Designing a Minibinder Against a GIY-YIG Nuclease Family Protein

The target was a GIY-YIG nuclease family protein from Pseudomonadota.

Target sequence: MDIPNFNGWVQFKDYKCITGVGLRGVYILAHFSHKPSSPPKLTSANIIYVGETTGQTIAKRLYQFSQSAFFAKRGHSGGLTYSNQFLKGVPNVAPPENLYVAILPVDRPEKEGKAFIKLIERAVIWEFFKKNGDYPACNTA

Starting binder sequence: QEGYDFDTDIAEIVDEDIDFYRKHPEELPPDADRLRRYAAGEGDEFDREVARRFLARMPQYLSQ

All structures, and all judgments of whether a swap strengthened, weakened or preserved binding, were computed rather than measured.

In the first trial, the binder carried Phe46Leu, and its predicted association with the target was disfavored relative to the parent, meaning the best design so far. Phe46, in the binder's third helix, lay against the target's Lys16 and Tyr63. Leucine kept both partners, and the binder's Phe6 gained contact with the target's Ala59, so the loss suggested that a broad aromatic ring covered this patch better than a smaller, branched side chain.

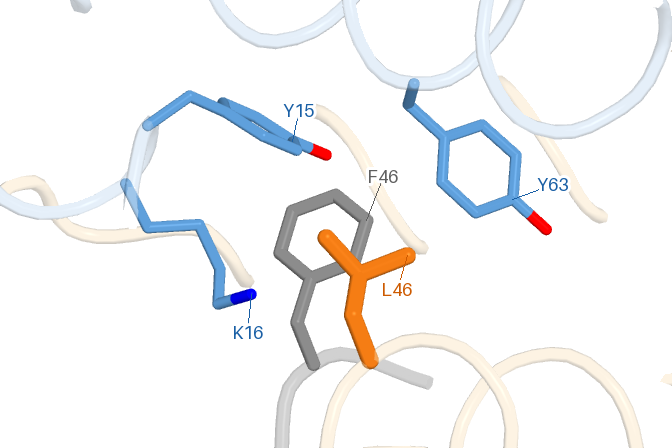
Phe46Leu is shown with the old side chain in gray, the new one in orange, and the target's Tyr15, Lys16 and Tyr63 in blue. In every panel, a dashed line is a polar contact in that particular model; the description keeps to bonds found in a majority of the models.

Tyr4Ser, when compared with the parent, produced much looser predicted binding. Tyr4, in the binder's N-terminal loop, rested on the target's Val21, Gly22 and Ala59. The serine variant could not be placed reliably on the target, perhaps because a small polar side chain left this nonpolar surface uncovered.

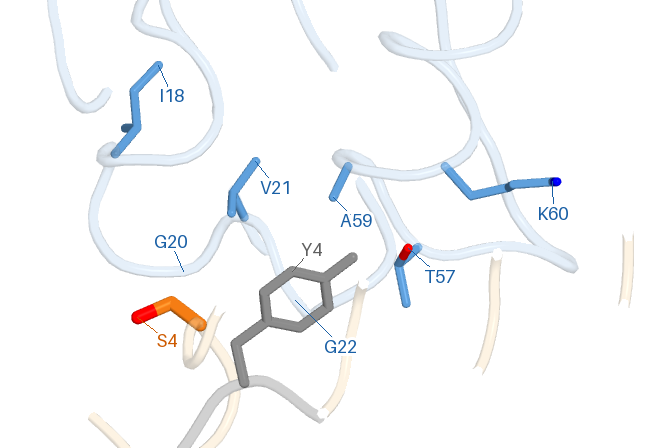
Tyr4Ser is shown with target residues including Val21, Gly22 and Ala59.

In terms of predicted binding, Glu12Lys was a large step backward from the parent. Glu12, in the binder's first helix, formed a salt bridge with the target's Lys60. No dependable binding arrangement emerged with lysine, which probably replaced that attraction with repulsion between positive charges.

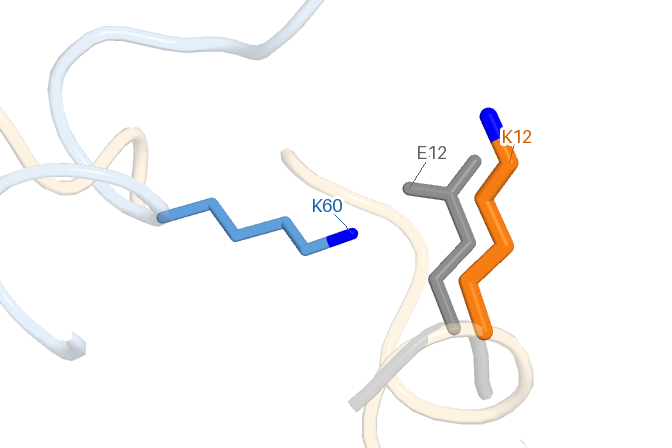
Glu12Lys is overlaid on the parent's pose beside the target's Lys60.

For the binder carrying Arg34Leu, modelled association was less favorable than for the parent. Arg34, in the binder's second helix, hydrogen-bonded to the target's Gln67 and leaned against its Phe71. Leucine retained only the Phe71 contact, suggesting that nonpolar packing could not replace arginine's reach, charge or hydrogen bonding.

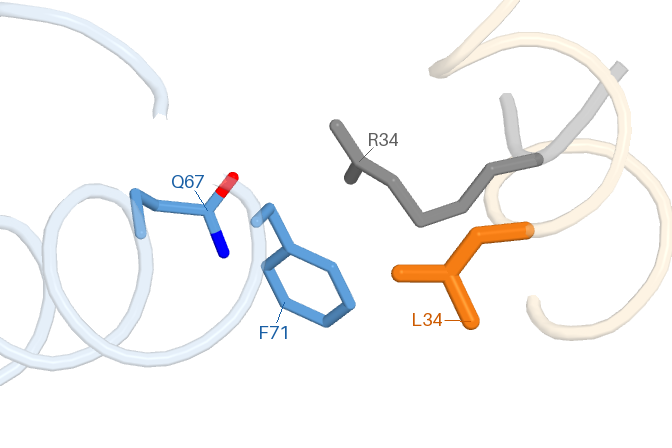
Arg34Leu is shown with the target's Gln67 and Phe71.

Val50Phe gave far looser computed binding than the parent. Val50, in the binder's third helix, only grazed the target's Tyr63. With phenylalanine, the binder's position became uncertain, possibly because there was no room for a rigid ring.

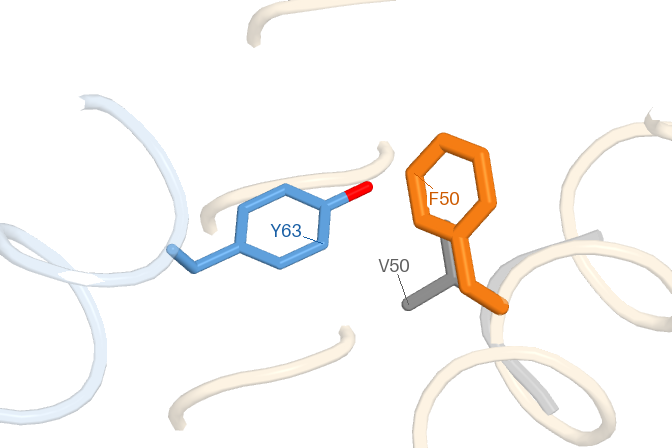
Val50Phe is overlaid on the parent's pose near the target's Tyr63.

For expected binding, Glu12Asp was a step back from the parent. Aspartate preserved the negative charge, but the salt bridge to the target's Lys60 dwindled to a marginal contact. Shorter by one methylene group, it apparently lacked the necessary reach.

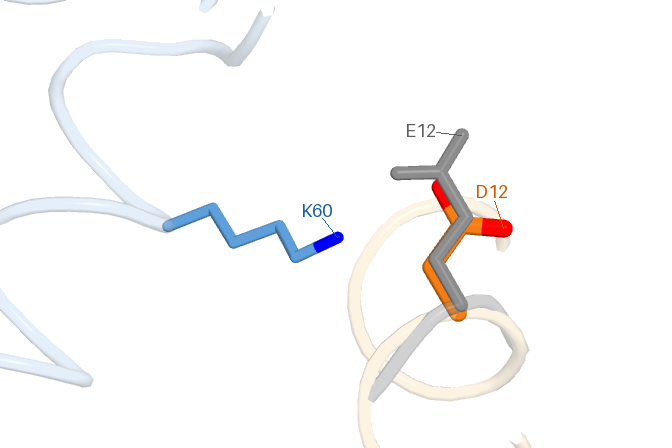
Glu12Asp is shown beside the target's Lys60.

With Tyr4Asn, association was predicted to be disfavored relative to the parent. The setback was milder than with serine, but again no trustworthy model of the complex emerged. Neither small polar residue seemed able to replace the tyrosine ring against the target's Val21, Gly22 and Ala59.

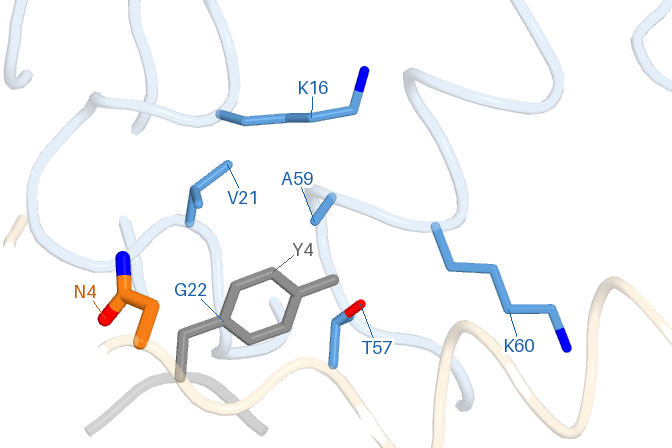
Tyr4Asn is shown with target residues including Val21, Gly22 and Ala59.

Ile13Asn, set against the parent, produced much weaker modelled binding. Ile13, in the binder's first helix, nestled against the target's Lys60 and Tyr63, whereas the variant had no well-defined placement. A lysine's hydrocarbon stem and a tyrosine's ring offer nonpolar surface, where an amide would probably shed water without finding replacement hydrogen bonds.

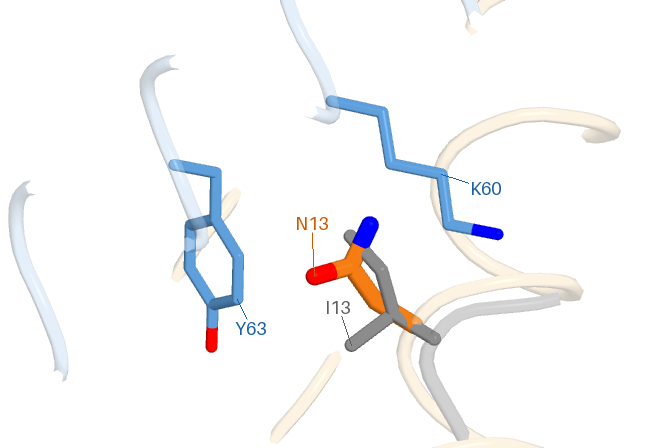
Ile13Asn is overlaid on the parent's pose with the target's Lys60 and Tyr63.

In predicted binding, Phe6Val was an improvement over the parent. Phe6, in the binder's first helix, merely brushed the target's Lys16, and valine made no consistent contact with the target, so the contacts did not explain the gain. This variant became the new parent.

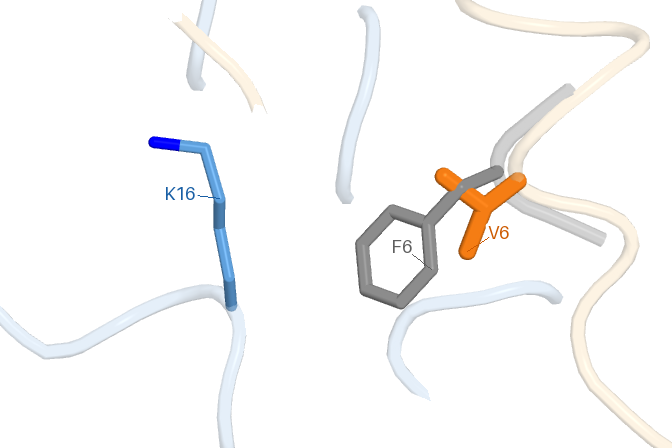
Phe6Val is shown near the target's Lys16.

For the binder carrying Phe20Asp, computed association was favored over the parent. Phe20, in the binder's first helix, had lain against the target's Lys73 and Arg74, and aspartate instead formed a salt bridge with Arg74. Elsewhere, the binder's Glu27 and Asp31 gained salt bridges to the target's Lys73, as did the binder's Asp47 to the target's Lys16. The binder's Asp17 lost its bridge to Lys73, and the binder's Arg34 lost its hydrogen bond to the target's Gln67.

An acid plausibly suited this positively charged target loop better than a ring did, although the rearranged pairings may have contributed too. The parent now carried Phe6Val/Phe20Asp.

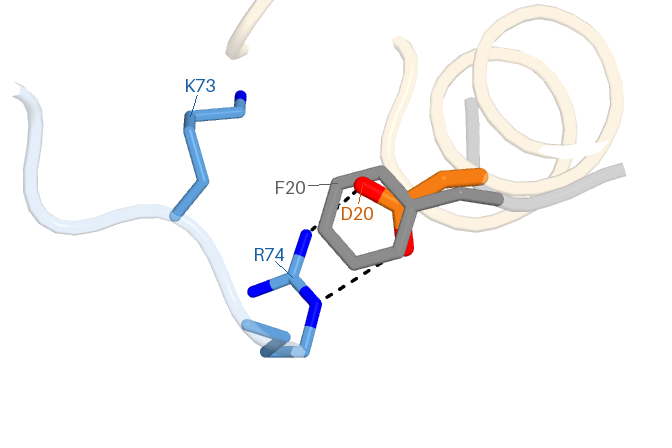
Phe20Asp is shown with the target's Lys73 and Arg74.

In modelled binding, Phe46Met was a step backward from this parent. Methionine still touched the target's Lys16 and Tyr63, but the binder's Asp47 lost its salt bridge to that lysine. As with leucine, hydrophobicity alone seemed insufficient, pointing to a preference for the flat, rigid ring.

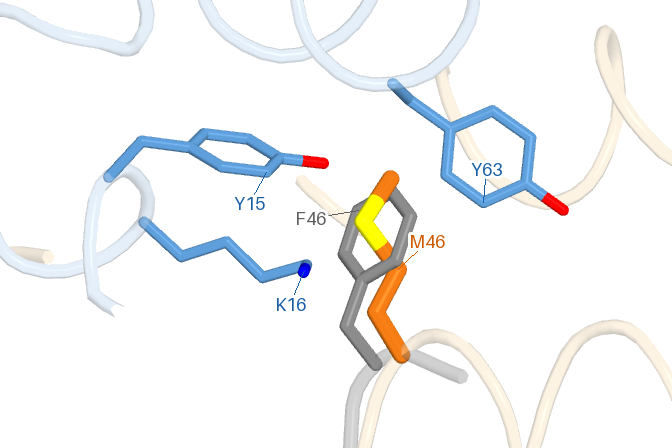
Phe46Met is shown with the target's Tyr15, Lys16 and Tyr63.

Tyr38Phe produced looser predicted binding than the parent. Tyr38, in the binder's second helix, scarcely reached the target's Phe71, while phenylalanine settled against it. However, the target's Lys73 lost its salt bridges to the binder's Glu27 and Asp31 and returned to the binder's Asp17. That exchange, or the missing hydroxyl itself, may have outweighed the added packing.

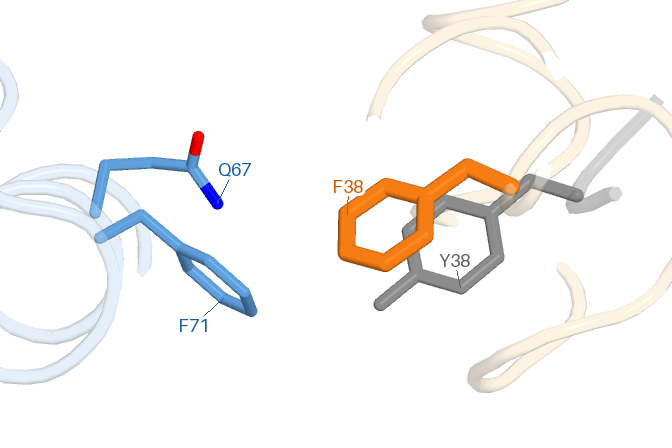
Tyr38Phe is shown with the target's Gln67 and Phe71.

With Arg34Gln in the binder, expected association was disfavored relative to the parent. Glutamine maintained contact with the target's Phe71, but the target's Lys73 exchanged the binder's Glu27 for Asp17. Arginine may have helped to position the acidic side chains of the binder's second helix in a way that a neutral amide could not.

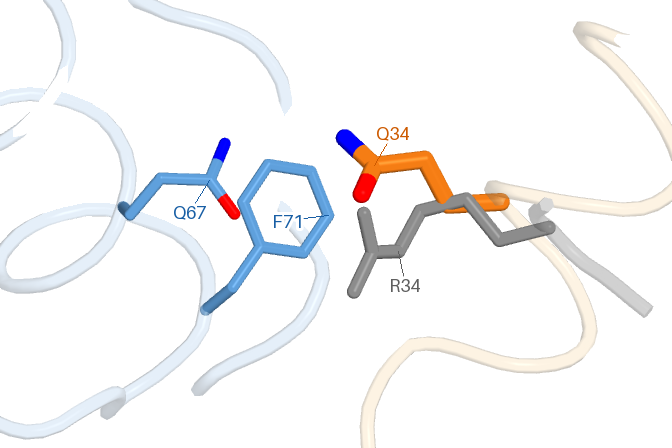
Arg34Gln is shown beside the target's Gln67 and Phe71.

Arg34His, compared with the parent, gave much looser computed binding. Histidine also rested on the target's Phe71, but the target's Lys73 left both Glu27 and Asp31 of the binder for its Asp17 and Asp20. Since leucine, glutamine and histidine all touched Phe71 and all fell short, arginine's length and positive charge probably mattered beyond that contact.

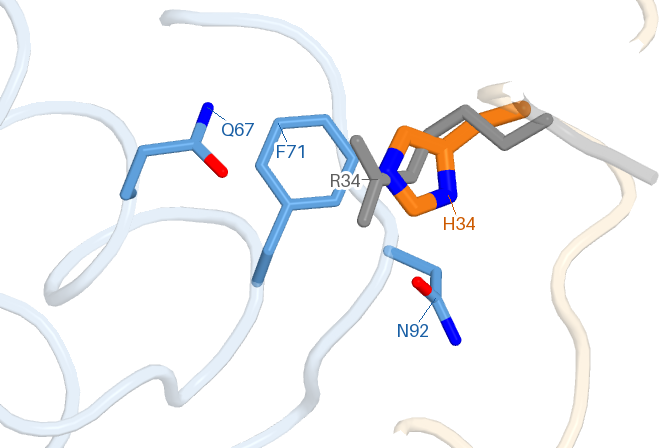
Arg34His is shown with the target's Gln67, Phe71 and Asn92.

In terms of predicted binding, Ile13Asp was a major setback from the parent. Isoleucine's packing against the target's Lys60 and Tyr63 gave way to an unreliable model of the complex. Together with the asparagine result, this suggested that the position needed a nonpolar side chain, even with a positive charge nearby.

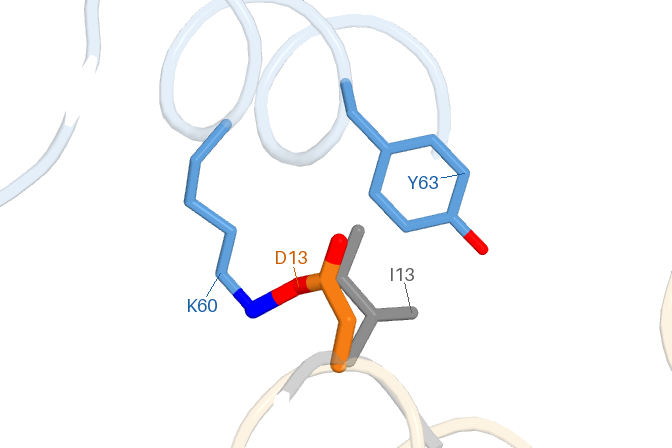
Ile13Asp is shown with the target's Lys60 and Tyr63.

For the binder carrying Asp20Tyr, modelled association was less favorable than for the parent. Tyrosine lay along the target's Lys73 and Arg74 and hydrogen-bonded to the Arg74 backbone, but gave up aspartate's salt bridge. Lys73 again moved from the binder's Glu27 and Asp31 to its Asp17. As with phenylalanine here, aromatic packing appeared to be worth less than charge pairing.

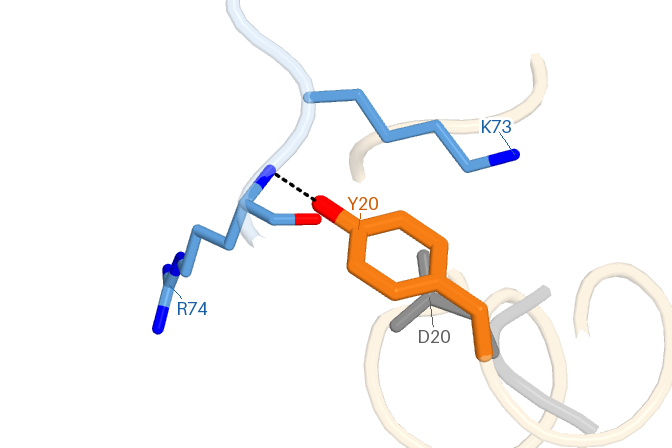
Asp20Tyr is shown beside the target's Lys73 and Arg74.

Gln1Asn, when compared with the parent, produced tighter predicted binding. At the binder's N-terminus, Gln1 had hydrogen-bonded to the backbone of the target's Gly20. Asn1 bonded to the backbone of the target's Ile18, Gly20 and Val21, suggesting that the shorter residue fitted more closely against this loop. The swap was kept.

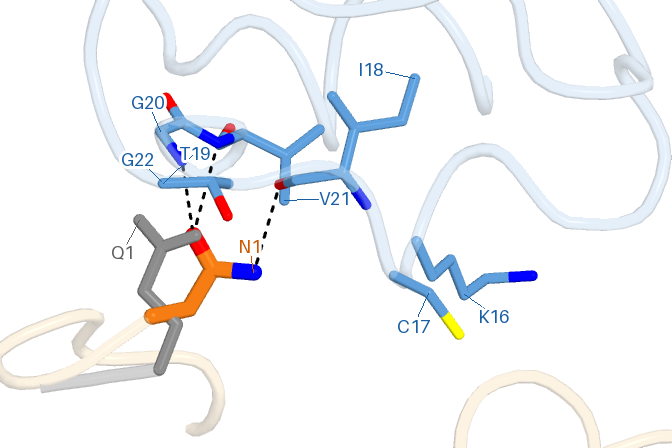
Gln1Asn is shown with target residues including Ile18, Gly20 and Val21.

The best design overall carried Gln1Asn/Phe6Val/Phe20Asp. It was predicted to bind far better than the starting design, and its interface was modelled with confidence.

Final binder sequence: NEGYDVDTDIAEIVDEDIDDYRKHPEELPPDADRLRRYAAGEGDEFDREVARRFLARMPQYLSQ

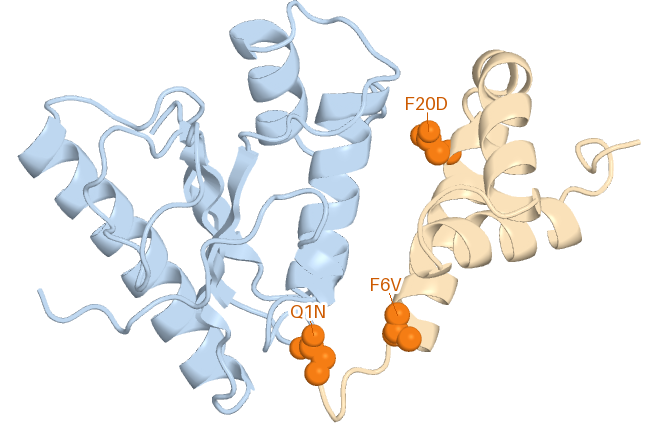
The final complex is shown with the target in pale blue, the binder in pale orange, and side chains that differ from the start as orange spheres.

The predictions favored a binder that combined nonpolar packing with well-placed acids. The packing called for a large ring at Tyr4 against the target's Val21, Gly22 and Ala59, a nonpolar Ile13 against the target's Lys60 and Tyr63, and an aromatic Phe46 against the target's Lys16 and Tyr63. The binder also did best with the long, charged Arg34 beside the target's Phe71 and with Asn1 along the target's loop backbone.

Among the binder's acids, Glu12 appeared to need its full length to reach the target's Lys60, and Asp20 was preferred to a ring opposite the target's Arg74. Others were present in the final model but never swapped: the binder's Asp9, Glu16 and Asp44 met the target's Thr57, Lys60 and Lys16, respectively, while the binder's Glu27 and Asp31 paired with the target's Lys73.

In the binder, the predictions disfavored small polar residues at positions 4 and 13, a shortened or positive side chain at 12, phenylalanine at 6, 38 or 50, and loss of the arginine at 34 or the ring at 46.